Interviewer: The target is small ribosomal subunit protein bS6 from Enterobacterales.

Target sequence: MNHYEIVLMIHPDRSDEVGRIISCLKRNVMNANGKVHRLEDWGRRQLAYPISKMHKAHYILMNLEVPKGSIQSIENDLRSDDNIFRKIILRTKRPFSERSPMIKFQDEASSKERT

Starting binder: PSELSKKYKERFKKLKEENPKYKELIDYWEKKFFDEDGEISVYDLNGEPADEYVKFIIDILKNQ

Here is the predicted structure of the unmutated complex.
Amino acid sequence: MNHYEIVLMIHPDRSDEVGRIISCLKRNVMNANGKVHRLEDWGRRQLAYPISKMHKAHYILMNLEVPKGSIQSIENDLRSDDNIFRKIILRTKRPFSERSPMIKFQDEASSKERT
Amino acid sequence: PSELSKKYKERFKKLKEENPKYKELIDYWEKKFFDEDGEISVYDLNGEPADEYVKFIIDILKNQ
Repeated sequence: MNHYEIVLMIHPDRSDEVGRIISCLKRNVMNANGKVHRLEDWGRRQLAYPISKMHKAHYILMNLEVPKGSIQSIENDLRSDDNIFRKIILRTKRPFSERSPMIKFQDEASSKERT
Repeated sequence: PSELSKKYKERFKKLKEENPKYKELIDYWEKKFFDEDGEISVYDLNGEPADEYVKFIIDILKNQ
């Protein structure tokens, strides 16, 4: 079993596809007898500079555990999805399941702005 | 710790200095990037240190 972290940058006009993309990823992990340790929806965010002519992206974070060699099949499926214009896939030495500070930071900022 | 690990530790230090509002967030990503011995523990699928991870953090911070 190897541990991976995936960050997806999904076309901002295709936020309606996020649910399907997540469901497909979860299914691929389960079919490989793996486990999803963390999944976060970071929502639409501005880019510092255009990437593939995009100025925003819908960000998804996922931490998964799959057998050695299964990650290539998952990467291939992600690469074939035209709604994903950039992806980051990293191998890590340990699982990460704690809420990232990105989602926690966003929640705190929203709460403080409400009066 | 290796010279490569020291290089990336310095990148995280500069990132925190340039973005003090986000120091806690950068500390979190730095803790993921290094193991208990201070060596790089996150790699891309080619087996290279995950430089894109650092760039990704920078991109998010610049888009606030």

Designer: All structures and outcomes here are computed, so real binding may differ.

Interviewer: What does Y53Q do in the binder's third helix?

Designer: Predicted affinity is much higher. Tyrosine rests against the target's L90, while glutamine reaches both I88 and L90. A slimmer side chain may fit better against this hydrophobic strand. This becomes the best design so far.

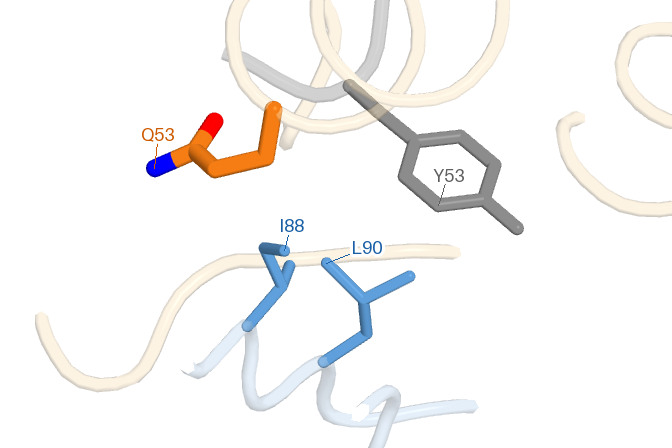
Y53Q beside target I88 and L90, with the old side chain gray, the new one orange and target residues blue. Throughout, dashed lines are the polar contacts of just the one model drawn; the text goes by what most predictions agree on, which may be fewer bonds.

Interviewer: And adding D51E and D59M in that helix?

Designer: The modelled interaction gets stronger, and both carry forward. Position 51 makes no lasting contact either way, and position 59 only grazes the target, so neither explains the gain directly. Elsewhere, binder E24 meets target P101, and binder Y28 gains contact with target F96 and a hydrogen bond to the E98 backbone.

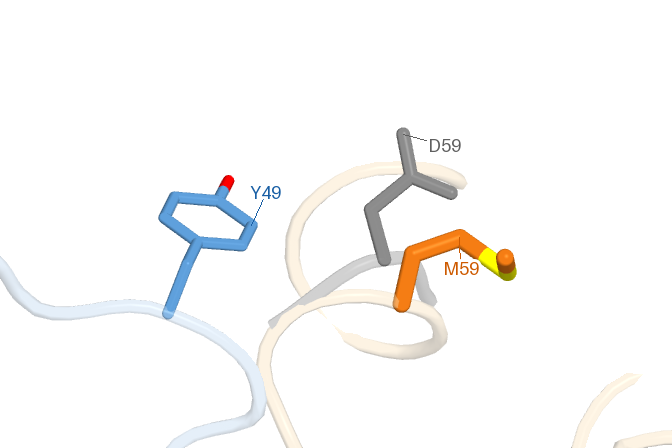
D59M near target Y49.

Interviewer: What about Q53A, N63G and Q64W together?

Designer: The predicted effect is strongly negative. At the binder's tail, tryptophan lies against target W42, R45, Y59 and M102, where glutamine hardly made contact. However, alanine loses target I88, and glycine merely brushes the target. The three effects can't be separated, and none is kept.

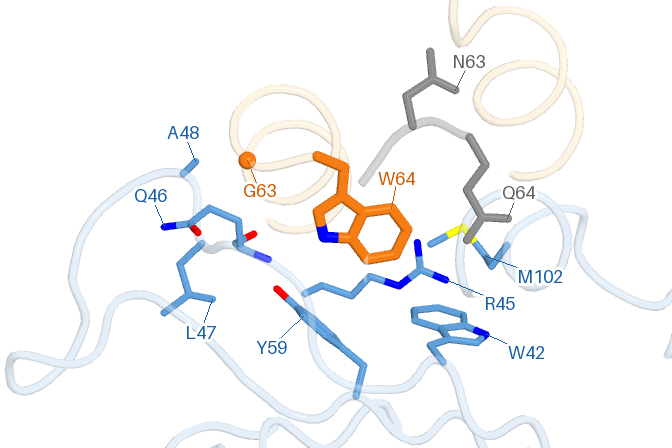
Q64W and N63G with target W42, R45, Q46, L47, A48, Y59 and M102.

Interviewer: How does Q64M fare alone?

Designer: It is far inferior by the score. Methionine settles against target R45 and M102, but binder E24, W29 and K31 lose contacts, which may outweigh that gain.

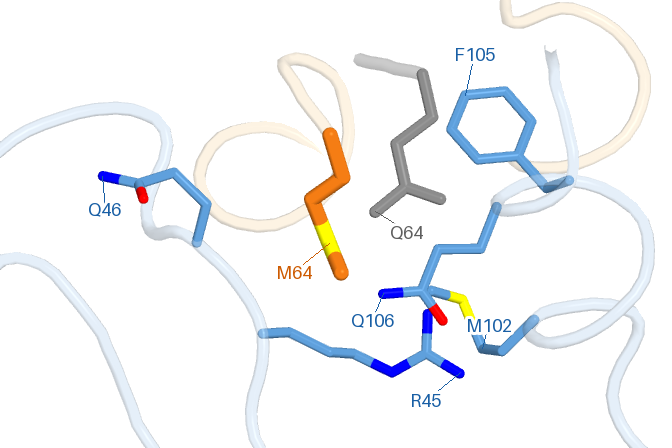
Q64M near target R45, M102 and F105.

Interviewer: Suppose the design takes K32Y, V54I and I60V.

Designer: The modelled interface deteriorates. In the second helix, tyrosine gives up lysine's salt bridge to target E5, though it still touches that residue. Valine at 60 loses target L47 and Y49 while gaining Y59, and position 54 stays peripheral. Either loss could matter.

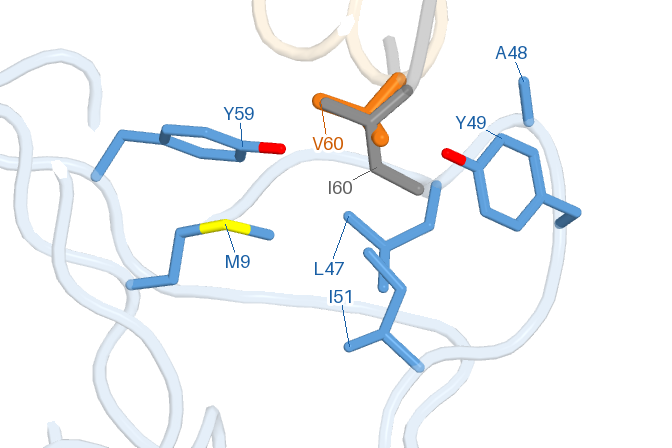
I60V among target L47, A48, Y49, I51 and Y59.

Interviewer: What happens with F56D and N63G?

Designer: Predicted affinity is much lower than for the best design so far. Phenylalanine in the third helix covers target M9, I51, R86 and I88. Aspartate trades that for a salt bridge to R86, and glycine adds little. In this setting, the charge pair may not repay the lost packing.

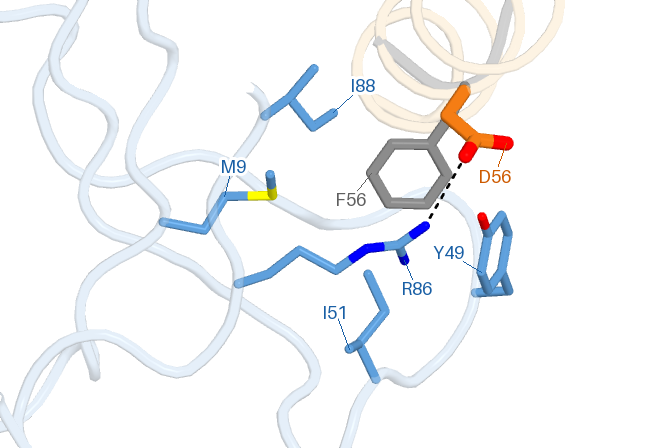
F56D with target M9, I51, R86 and I88.

Interviewer: And V42I, A50S and M59E?

Designer: The design is far inferior by the score. Originally, the binder's loop residue V42 sits against target L90, while A50 and M59 barely reach the target. The variant can't be placed reliably, so the cause is unclear.

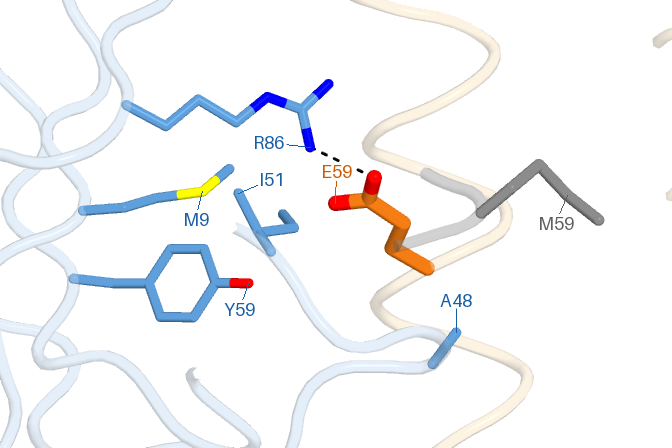
M59E near target M9, A48, I51 and R86.

Interviewer: What does D35W do in the loop after the second helix?

Designer: The predicted effect is severely negative. Aspartate only skims target R94, and with tryptophan the binder's position is uncertain. A bulky aromatic may suit this basic patch poorly, but no contacts confirm that.

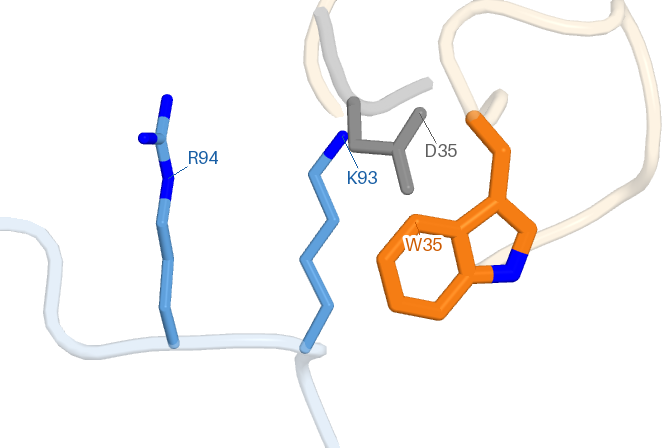
D35W beside target K93 and R94.

Interviewer: How about L25Y in the second helix?

Designer: The modelled interaction gets much weaker. Tyrosine keeps leucine's contacts with target P101 and M102 and adds F105. But binder E24 loses P101, and Y28 loses its hold on target F96 and E98, so the larger ring may unsettle its neighbours.

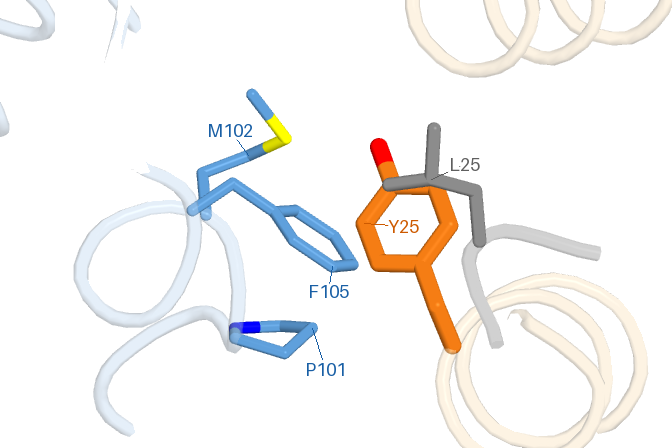
L25Y against target P101, M102 and F105.

Interviewer: What comes of F33M, Q53A and Q64W?

Designer: Predicted affinity is higher, making this the best design so far. The binder shifts, and tryptophan again reaches target W42, R45, Y59 and M102, plausibly a good site for a broad ring. Alanine now retains both I88 and L90 of the target, and methionine brushes L90, where phenylalanine had no steady contact. The earlier combination had N63G instead of F33M, so the accompanying substitution evidently matters.

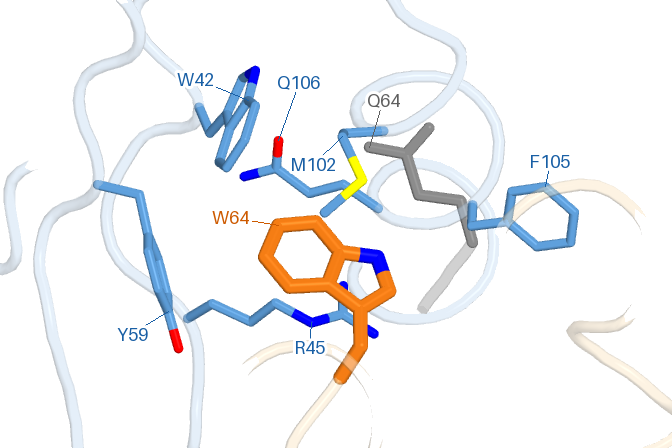
Q64W with target W42, R45, Y59 and M102.

Interviewer: From there, what about Y22S, F56D and N63G?

Designer: The modelled interface improves, and all three carry forward. Serine largely lets go of target F105, and glycine gives up hydrogen bonds to the backbone of target A48 and Y49. Aspartate replaces phenylalanine's broad packing with a salt bridge to target R86, this time keeping I88. Binder L45, I57 and M59 gain packing. The shifted pose or Y22S may explain why F56D and N63G fare differently now.

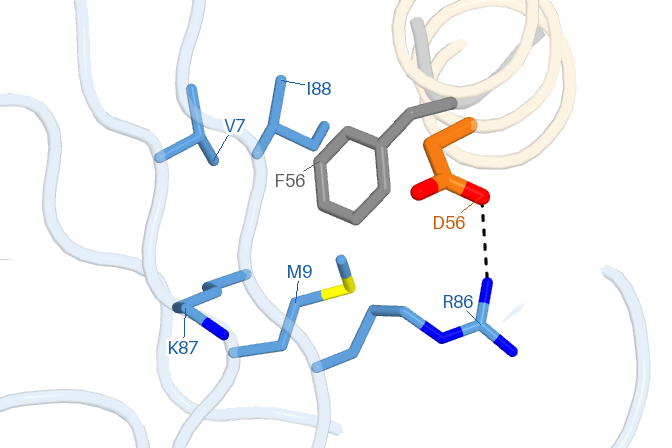
F56D with target V7, M9, R86, K87 and I88.

Interviewer: What does I60E do in the third helix?

Designer: Predicted affinity is far lower. Isoleucine rests on target Y59, whereas glutamate meets M9 and I51 and pairs with R86. The binder moves, and its W29, Y43 and A53 lose contacts. A charge in these largely nonpolar surroundings probably costs more than the salt bridge returns.

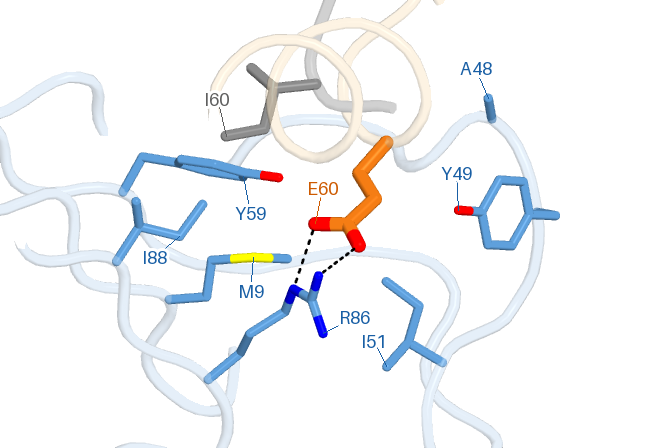
I60E among target M9, I51, Y59 and R86.

Interviewer: And S41R, G47V and I60K?

Designer: The predicted effect is strongly negative. The original loop residues S41 and G47 lie at the fringe of target K93 and R91, and I60 touches target Y59. Added positive charge could be unwelcome, but with no dependable placement for the variant, that remains a guess.

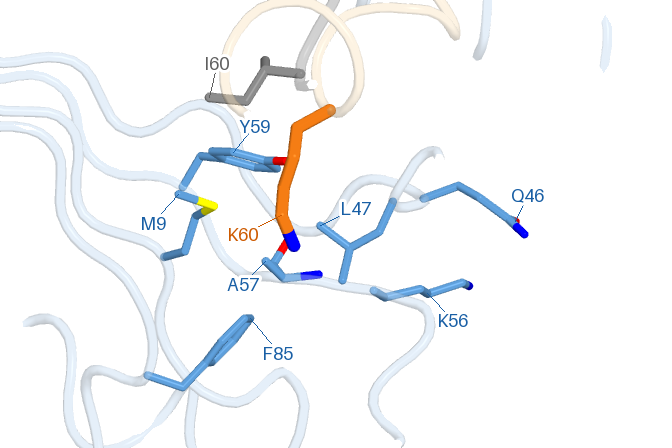
I60K near target M9, L47 and Y59.

Interviewer: How do W29Y, V42I and G63N compare with the best design so far?

Designer: They are far inferior by the score. In the second helix, tryptophan spans target E5 and M102, while tyrosine keeps only M102. Isoleucine preserves valine's contact with target L90, and asparagine adds a hydrogen bond to the target's Q46 backbone.

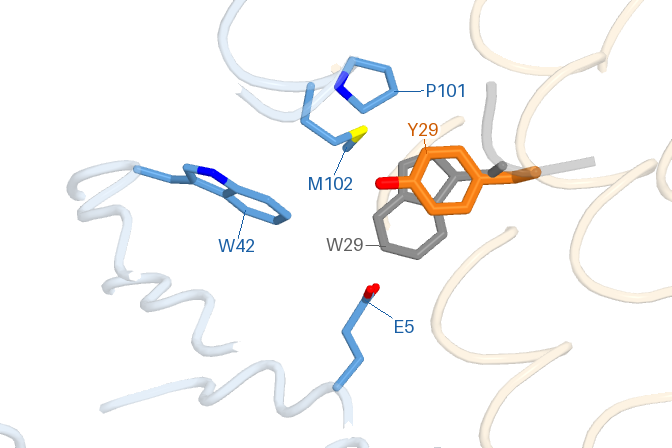
W29Y with target E5, W42, P101 and M102.

Interviewer: And W29Y by itself?

Designer: The modelled interaction gets much weaker, so this substitution alone could account for the previous drop. Contact with target E5 again disappears, suggesting that the site needs tryptophan's larger ring.

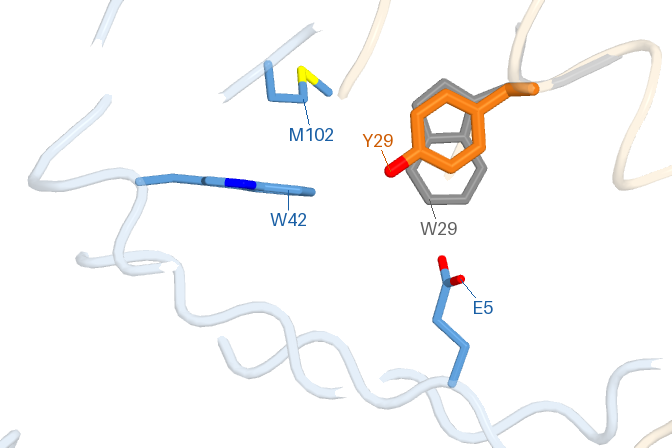
W29Y beside target E5, W42 and M102.

Interviewer: What about I60Y with W64L?

Designer: The modelled interface deteriorates sharply. The substitutions replace the isoleucine on target Y59 and the tryptophan spanning target W42, R45, Y59 and M102. The resulting arrangement is too uncertain to say which matters more.

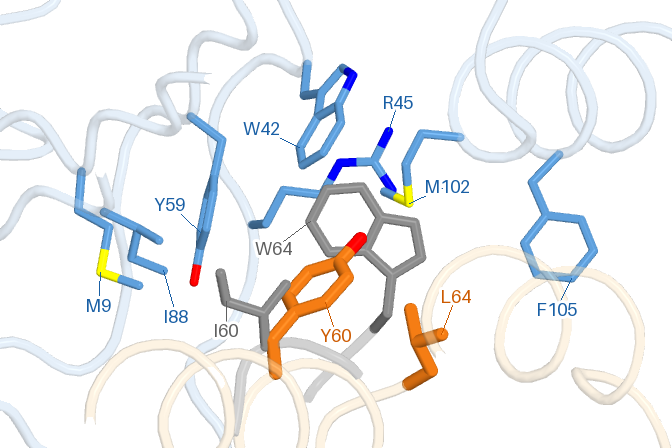
W64L and I60Y near target W42, R45, Y59 and M102.

Interviewer: Which design is best overall?

Designer: The one reached with Y22S, F56D and N63G, which also carries F33M, D51E, Y53A, D59M and Q64W. Its predicted affinity is much higher than at the start, and its interface is modelled with confidence.

Final sequence: PSELSKKYKERFKKLKEENPKSKELIDYWEKKMFDEDGEISVYDLNGEPAEEAVKDIIMILKGW

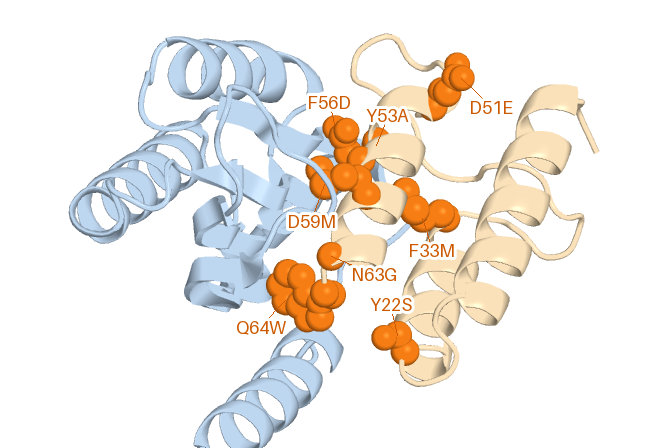
The final complex, with the target pale blue, the binder pale orange and side chains that differ from the start as orange spheres.

Interviewer: What does this target want from a binder?

Designer: The predictions favor large aromatics around target M102: binder W29 and W64, though W64 is supported only in combination. Nearby, they favor leucine at 25 against target P101, M102 and F105. Along the target strand from I88 to R91, they favor something slimmer than tyrosine at 53, with binder V42, L45 and I57 supplying nonpolar packing and Y43 a backbone hydrogen bond. Binder M59 and I60 cover target M9, Y49, I51 and Y59.

The favored charge pairs are binder K32 with target E5 and, in the later setting only, binder D56 with target R86. The predictions argue against charge at 60, tryptophan at 35, methionine at 64 and tyrosine at 25 or 29. An extra local contact is not enough if the binder loses its grip elsewhere.